# Designing a minibinder for an AMP-binding enzyme domain

The target is an AMP-binding enzyme C-terminal domain-containing protein from a Desulfobacteraceae bacterium.

Target sequence: MKITGRLKDVIVRDGAEIYPTELEEVLYKLPEISEVQVFGFPHPERGQEIAAWIKVKEGAKLSLERVAEFAGEEMDKEIEPRYFKFVSEFPMTRSGKVQKFKLAEMAQKEYLEG

Starting binder: HFSEKEVREIMKAAWEMHREALRNEASAEAVEELIRELREIVSMLGDSKGKSFINSMINMLEEYLDDLADQ

All structures and outcomes here are computed predictions, not laboratory measurements.

## A21→I

How does A21→I alter the way the binder recognises the target? Predicted recognition worsens. A21, in the binder's first helix, only grazes target F101 and K102. Branched isoleucine may be too bulky here, but the variant has no reliable pose to confirm this. The starting design remains the reference, the best so far.

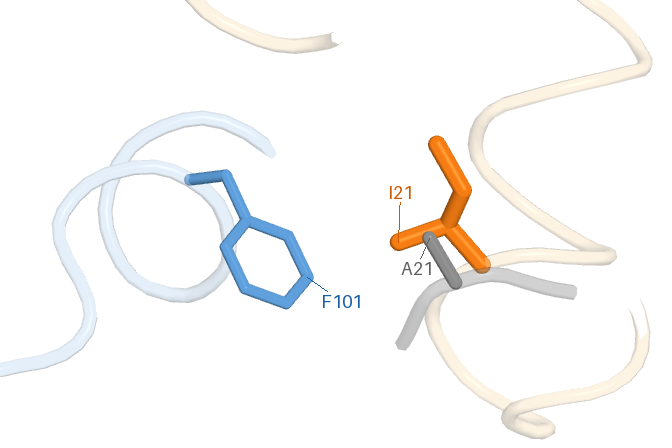
A21→I beside target F101, with the old side chain gray, the new one orange and target residues blue. Here and below, any dashes link polar atoms that lie close in one sampled model; the description keeps to bonds found in a majority of the models.

## D67→E

What does D67→E do to affinity? It reduces predicted affinity. In the binder's third helix, D67 rests against target T93, forms a salt bridge with K97 and hydrogen-bonds to Q99. Glutamate carries the same charge one carbon farther out, which may spoil that fit, though its pose is uncertain.

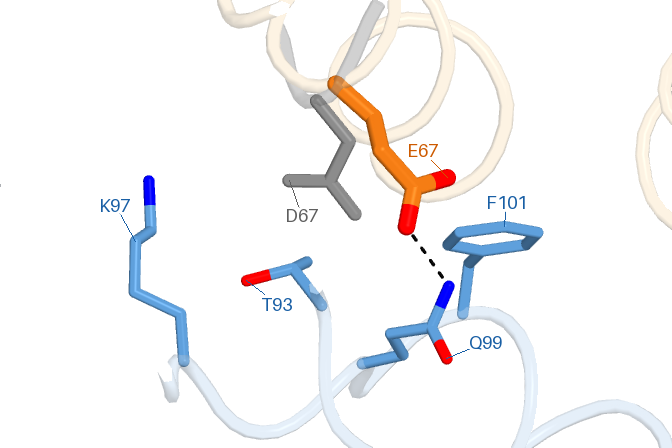
D67→E with target T93, K97, Q99 and F101.

## L22→A

Is binding better after L22→A? Yes, it is predicted to be far better. In the first helix, L22 lies against target K102, whereas alanine meets E105. Binder R19 also loses an unfavorable closeness to the like-charged target K109, although binder S56 and M60 give up some packing. The smaller side chain may let the helix settle more comfortably. This variant becomes the reference.

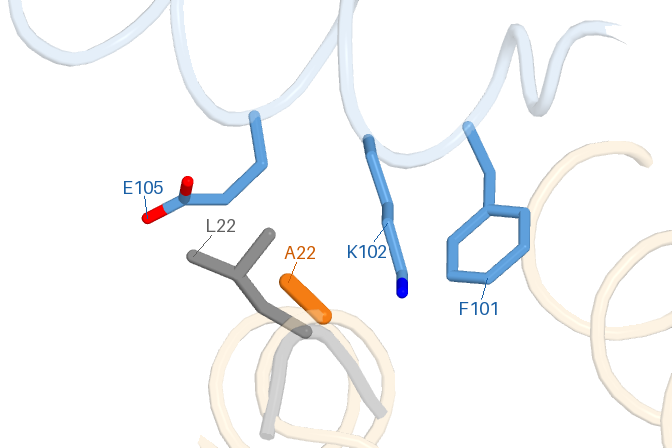
L22→A with target F101, K102 and E105.

## D66→S

How does D66→S affect recognition? Modelled recognition worsens. D66, in the third helix, only brushes target K8, and serine makes no lasting contact. Opposite charges attract even without close packing, which may explain why the aspartate is worth keeping.

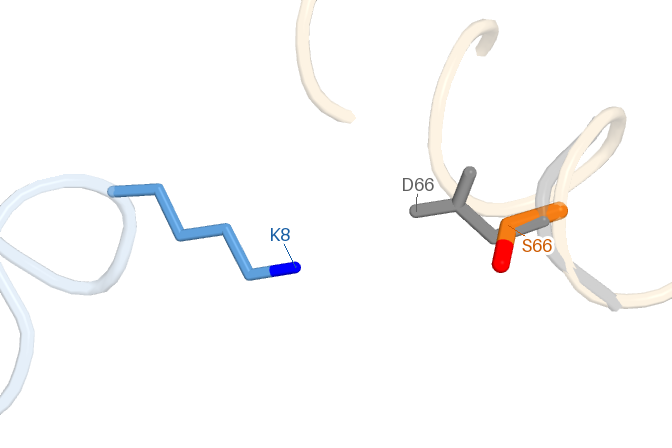
D66→S near target K8.

## E63→K

What happens to affinity with E63→K? Predicted affinity falls sharply. E63, in the third helix, sits against target K100 and F101 and hydrogen-bonds to their backbone. Its carboxylate can accept bonds from backbone NH groups. Lysine cannot, and it brings positive charge to a lysine-rich patch. These are likely causes, but the variant's pose is unreliable.

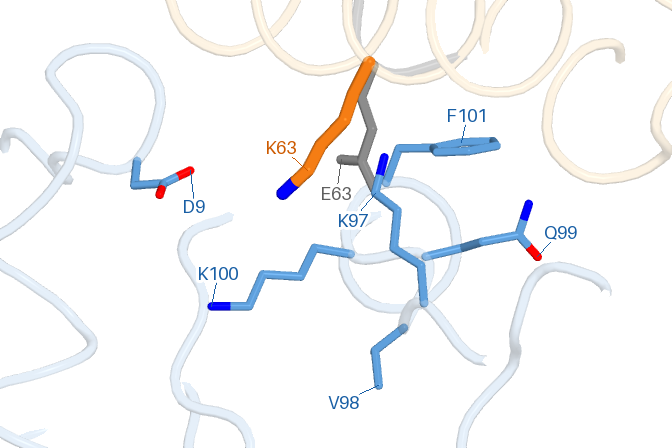
E63→K laid onto the earlier design's pose, with target D9 and K97 through F101.

## S56→A

Does S56→A improve binding? Yes, predicted binding is better. In the reference, this third-helix serine touches only target Q48, while alanine touches both Q48 and P42. Alanine favors helices and has no hydroxyl to bury, so it plausibly suits the nonpolar proline ring better. The new reference carries L22→A + S56→A.

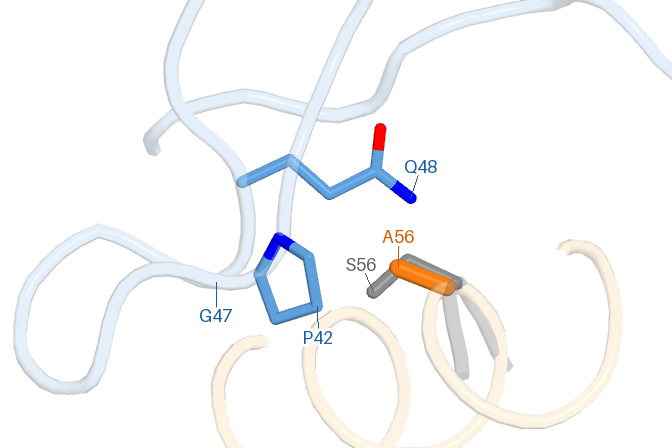
S56→A with target P42, G47 and Q48.

## K49→R

How does recognition respond to K49→R? It is predicted to worsen greatly. K49, in the third helix, forms a salt bridge with target D14. Arginine keeps the charge but lies against E45 instead. Binder W15, A22 and N24 also lose their contacts with target P42, E105 and K102, respectively, suggesting that the broader side chain shifts the whole binder.

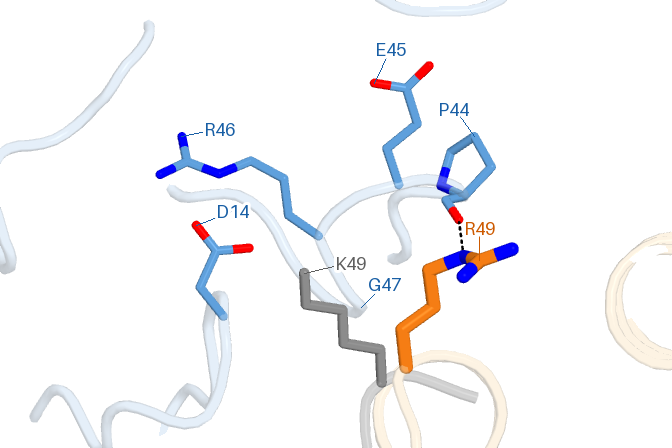
K49→R with target D14 and P44 through G47.

## N24→S

What does N24→S do to affinity? It greatly reduces computed affinity. From a binder loop, N24 hydrogen-bonds to target K102, a bond that serine is probably too short to make. New contacts form elsewhere, with target P44, E45 and T93, but binder W15 and A22 lose packing and the salt bridge from K49 to target D14 breaks.

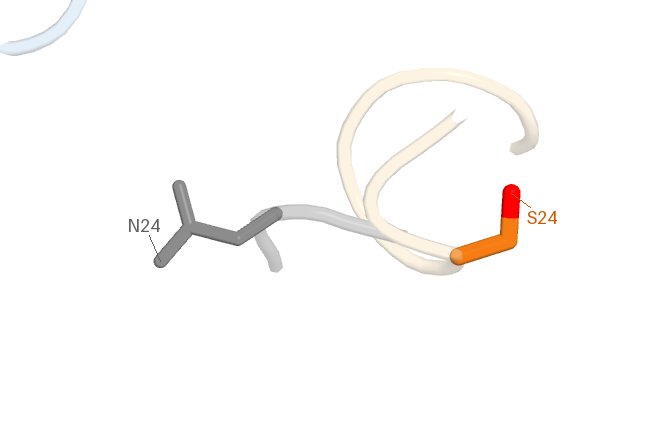
N24→S with the old binder laid onto the new pose and no target residue close enough to draw.

## E63→L

Is binding better after E63→L? No, it is predicted to be far worse. Leucine cannot make glutamate's backbone hydrogen bonds and only skims target K8, K100 and F101. Binder D70 gains a bond to target S95, but contacts with target P42, D14 and V12 are lost. Since an uncharged residue also fares badly, repulsion alone seems unlikely to explain the lysine result.

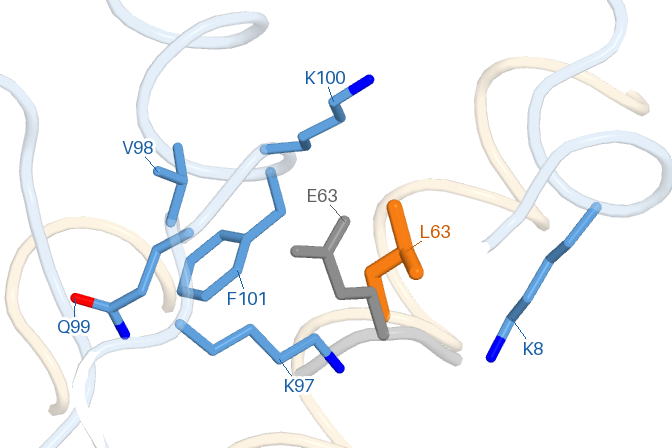
E63→L with target K8 and K97 through F101.

## F53→R

How does F53→R alter recognition? Predicted recognition becomes much worse. F53, in the third helix, spreads its ring over target P42, H43, P44 and G47. A flexible, charged arginine is probably a poor match for this proline-rich surface, although no dependable pose shows what it does instead.

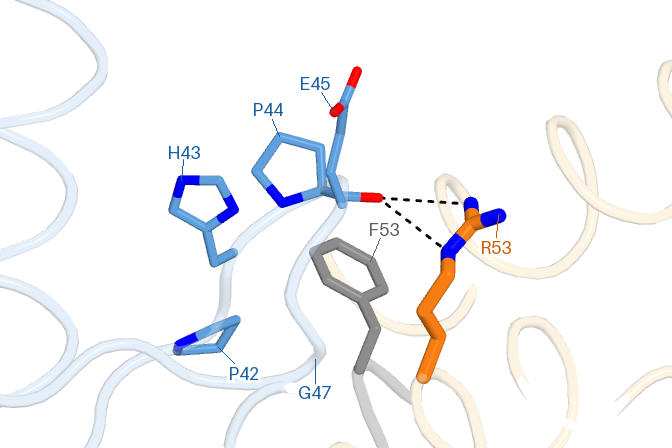
F53→R with target P42 through E45 and G47.

## D67→E with L22→A + S56→A

What does D67→E do to affinity in the current reference? It lowers predicted affinity sharply. Glutamate keeps the hydrogen bond to target Q99 and reaches F101, but gives up T93 and the K97 salt bridge. Binder W15 and N24 also lose contacts. Both glutamate variants suggest that length matters here as well as charge.

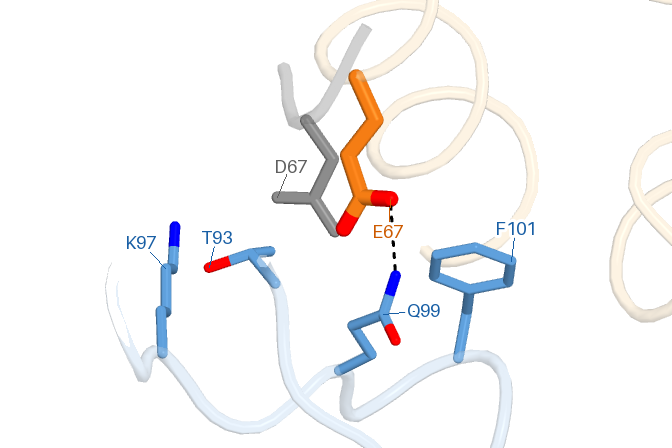
D67→E with target T93, K97, Q99 and F101.

## F53→Y

Does F53→Y make binding better? No, modelled binding is worse. Tyrosine covers the same target residues as phenylalanine, P42, H43, P44 and G47. Meanwhile, binder K49 trades its salt bridge with target D14 for contact with E45. The added hydroxyl may be awkward to accommodate, but the ring's own contacts do not explain the decline.

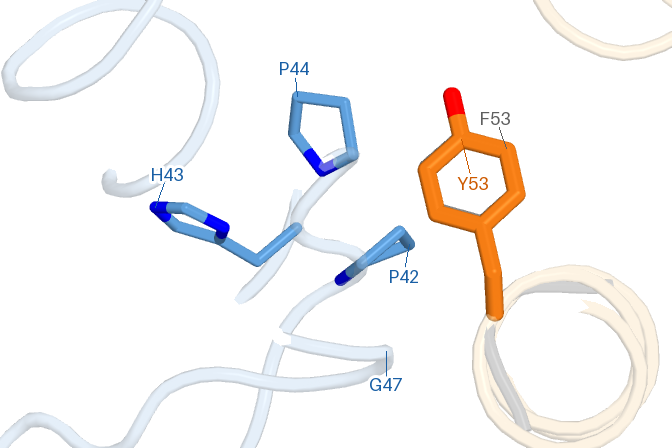
F53→Y with target P42, H43, P44 and G47.

## A21→I with L22→A + S56→A

How does A21→I affect recognition in this reference? It worsens predicted recognition considerably. Isoleucine presses against target F101, which alanine hardly touches, but binder W15 loses target P42. The extra bulk may nudge the first helix out of place, which would also fit the earlier isoleucine result.

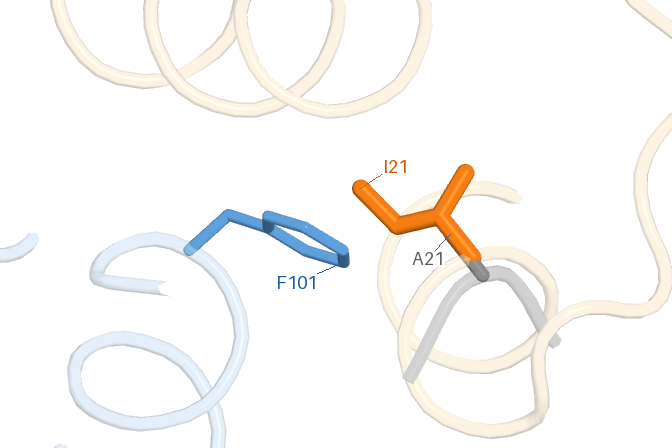
A21→I beside target F101.

## E63→K with L22→A + S56→A

What becomes of affinity when E63→K joins these replacements? Predicted affinity again drops steeply. Lysine removes the carboxylate that bonds to the backbone of target K100 and F101, and again no trustworthy pose emerges. Adding alanine at binder position 56 does not appear to make that glutamate dispensable.

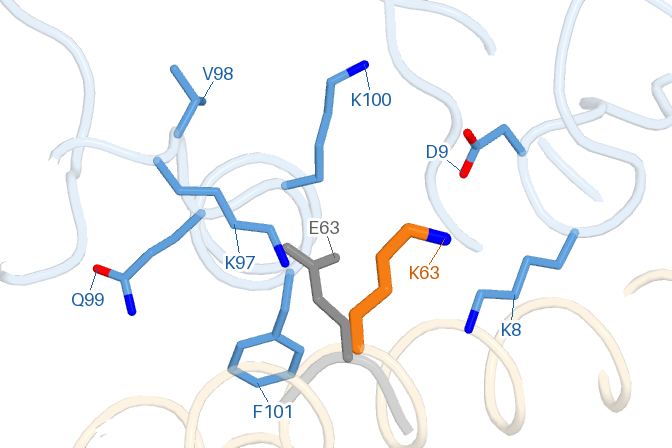
E63→K with target K8, D9 and K97 through F101.

## W15→L

Is binding better after W15→L? Yes, it is predicted to improve. W15, in the first helix, packs against target P42 and Q108, while leucine barely reaches Q108. However, binder H18 now rests on target A104 and hydrogen-bonds to Q108. Removing the large ring may give the histidine room to engage. The reference becomes W15→L + L22→A + S56→A.

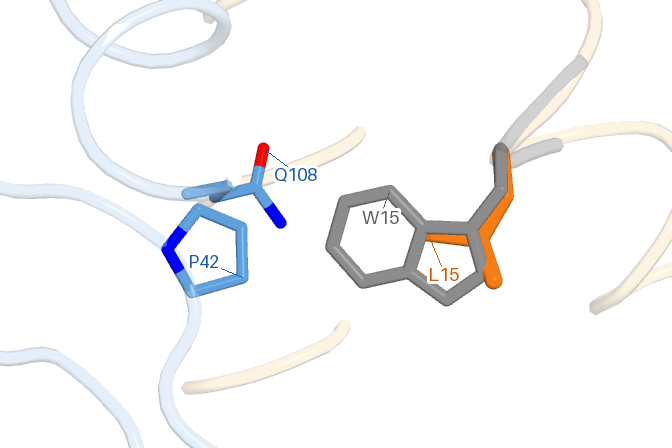
W15→L with target P42 and Q108.

## F53→Y with W15→L + L22→A + S56→A

How does F53→Y alter recognition now? Computed recognition worsens again. The ring keeps its contacts with target P42, H43, P44 and G47, but binder S52 loses a hydrogen bond to target Q48. Each tyrosine variant disturbs a different neighboring bond, hinting that the hydroxyl slightly upsets the local fit.

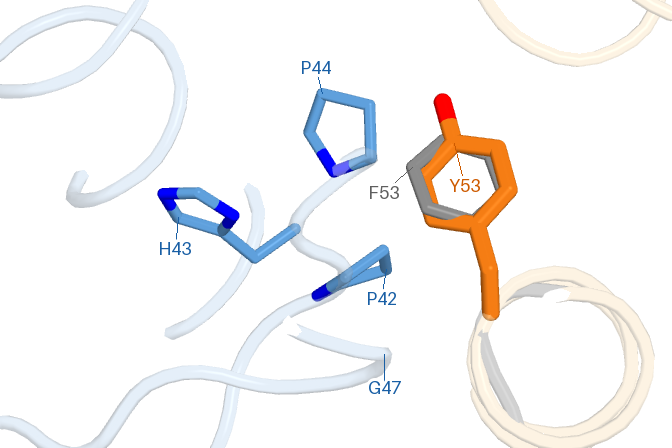
F53→Y with target P42, H43, P44 and G47.

## Y64→W

What does Y64→W do to affinity? It reduces predicted affinity substantially. Both rings lie against target F101 from the third helix. With tryptophan, binder M11, L15 and A22 gain packing, but H18, N24 and K49 lose their bonds to target Q108, K102 and D14, respectively. The larger ring seems to reposition the binder at the expense of these polar links.

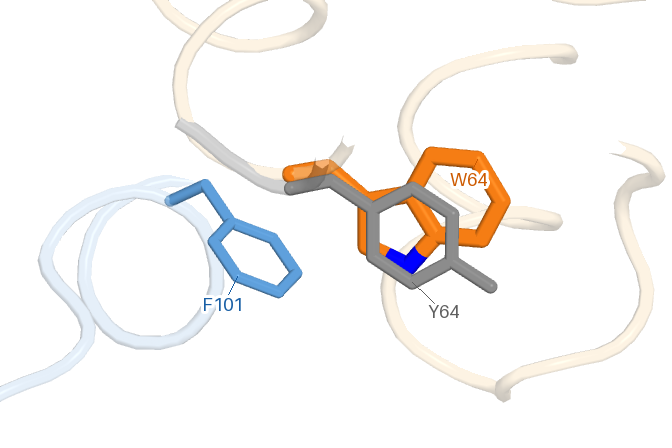
Y64→W beside target F101.

## S52→A

Is binding better after S52→A? No, predicted binding is about the same. S52, in the third helix, touches target V12 and G47 and hydrogen-bonds to Q48 and the V12 backbone. Alanine loses the bond to V12 but keeps the packing and has a backbone hydrogen bond with Q48, which may be enough. The reference retains serine.

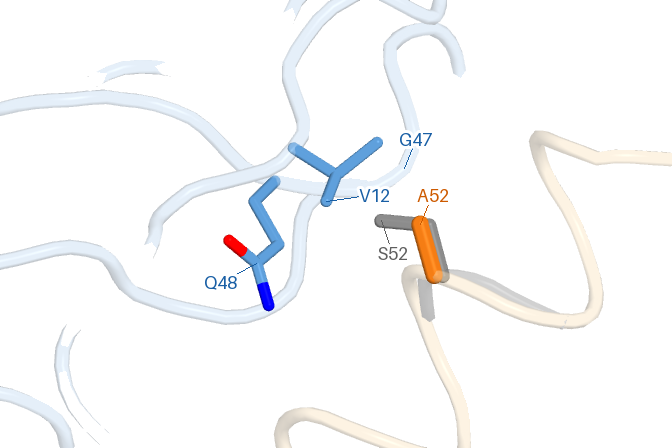
S52→A with target V12, G47 and Q48.

## The best design

The best design carries W15→L + L22→A + S56→A. It is predicted to bind far better than the starting design, and its interface is modelled with confidence.

Final sequence: HFSEKEVREIMKAALEMHREAARNEASAEAVEELIRELREIVSMLGDSKGKSFINAMINMLEEYLDDLADQ

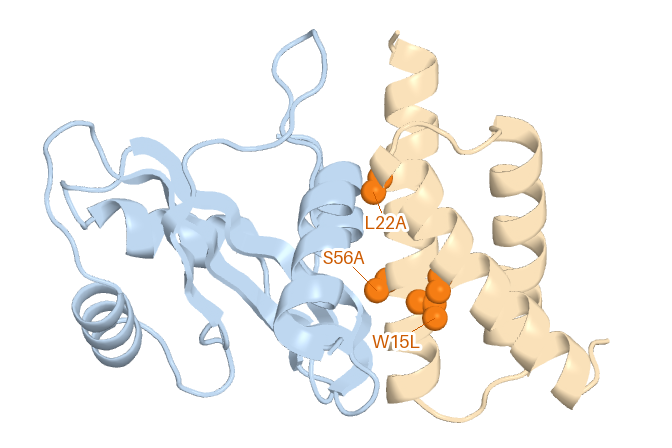
The final complex, with the target pale blue, the binder pale orange and the side chains of W15→L + L22→A + S56→A as orange spheres.

## What the predictions favor for this target

The third helix carries most of the interface. The predictions favor phenylalanine at binder position 53 over the target's P42–P44 stretch, and a small nonpolar alanine at 56 beside target P42. Position 52 accepts serine or alanine. Binder M57 and M60 add nonpolar packing on target P42, though neither is varied, and tyrosine at 64 suits target F101 better than tryptophan.

Around this core, the favored polar residues have the right reach as well as the right chemistry. Binder E63 bonds to the backbone of target K100 and F101, D67 pairs with target K97 and Q99, D66 with target K8, K49 with target D14, and N24 with target K102.

Along the first helix, the predictions favor less bulk: leucine at 15 and alanine at 21 and 22. In that setting, binder H18 bonds to target Q108 and the F101 backbone, and R19 pairs with target E113.

The changes to avoid are removing the acids at 63 and 66, shortening N24, putting arginine or tyrosine at 53, and enlarging 21 or 64. Even the charge-preserving D67→E and K49→R are predicted to weaken binding.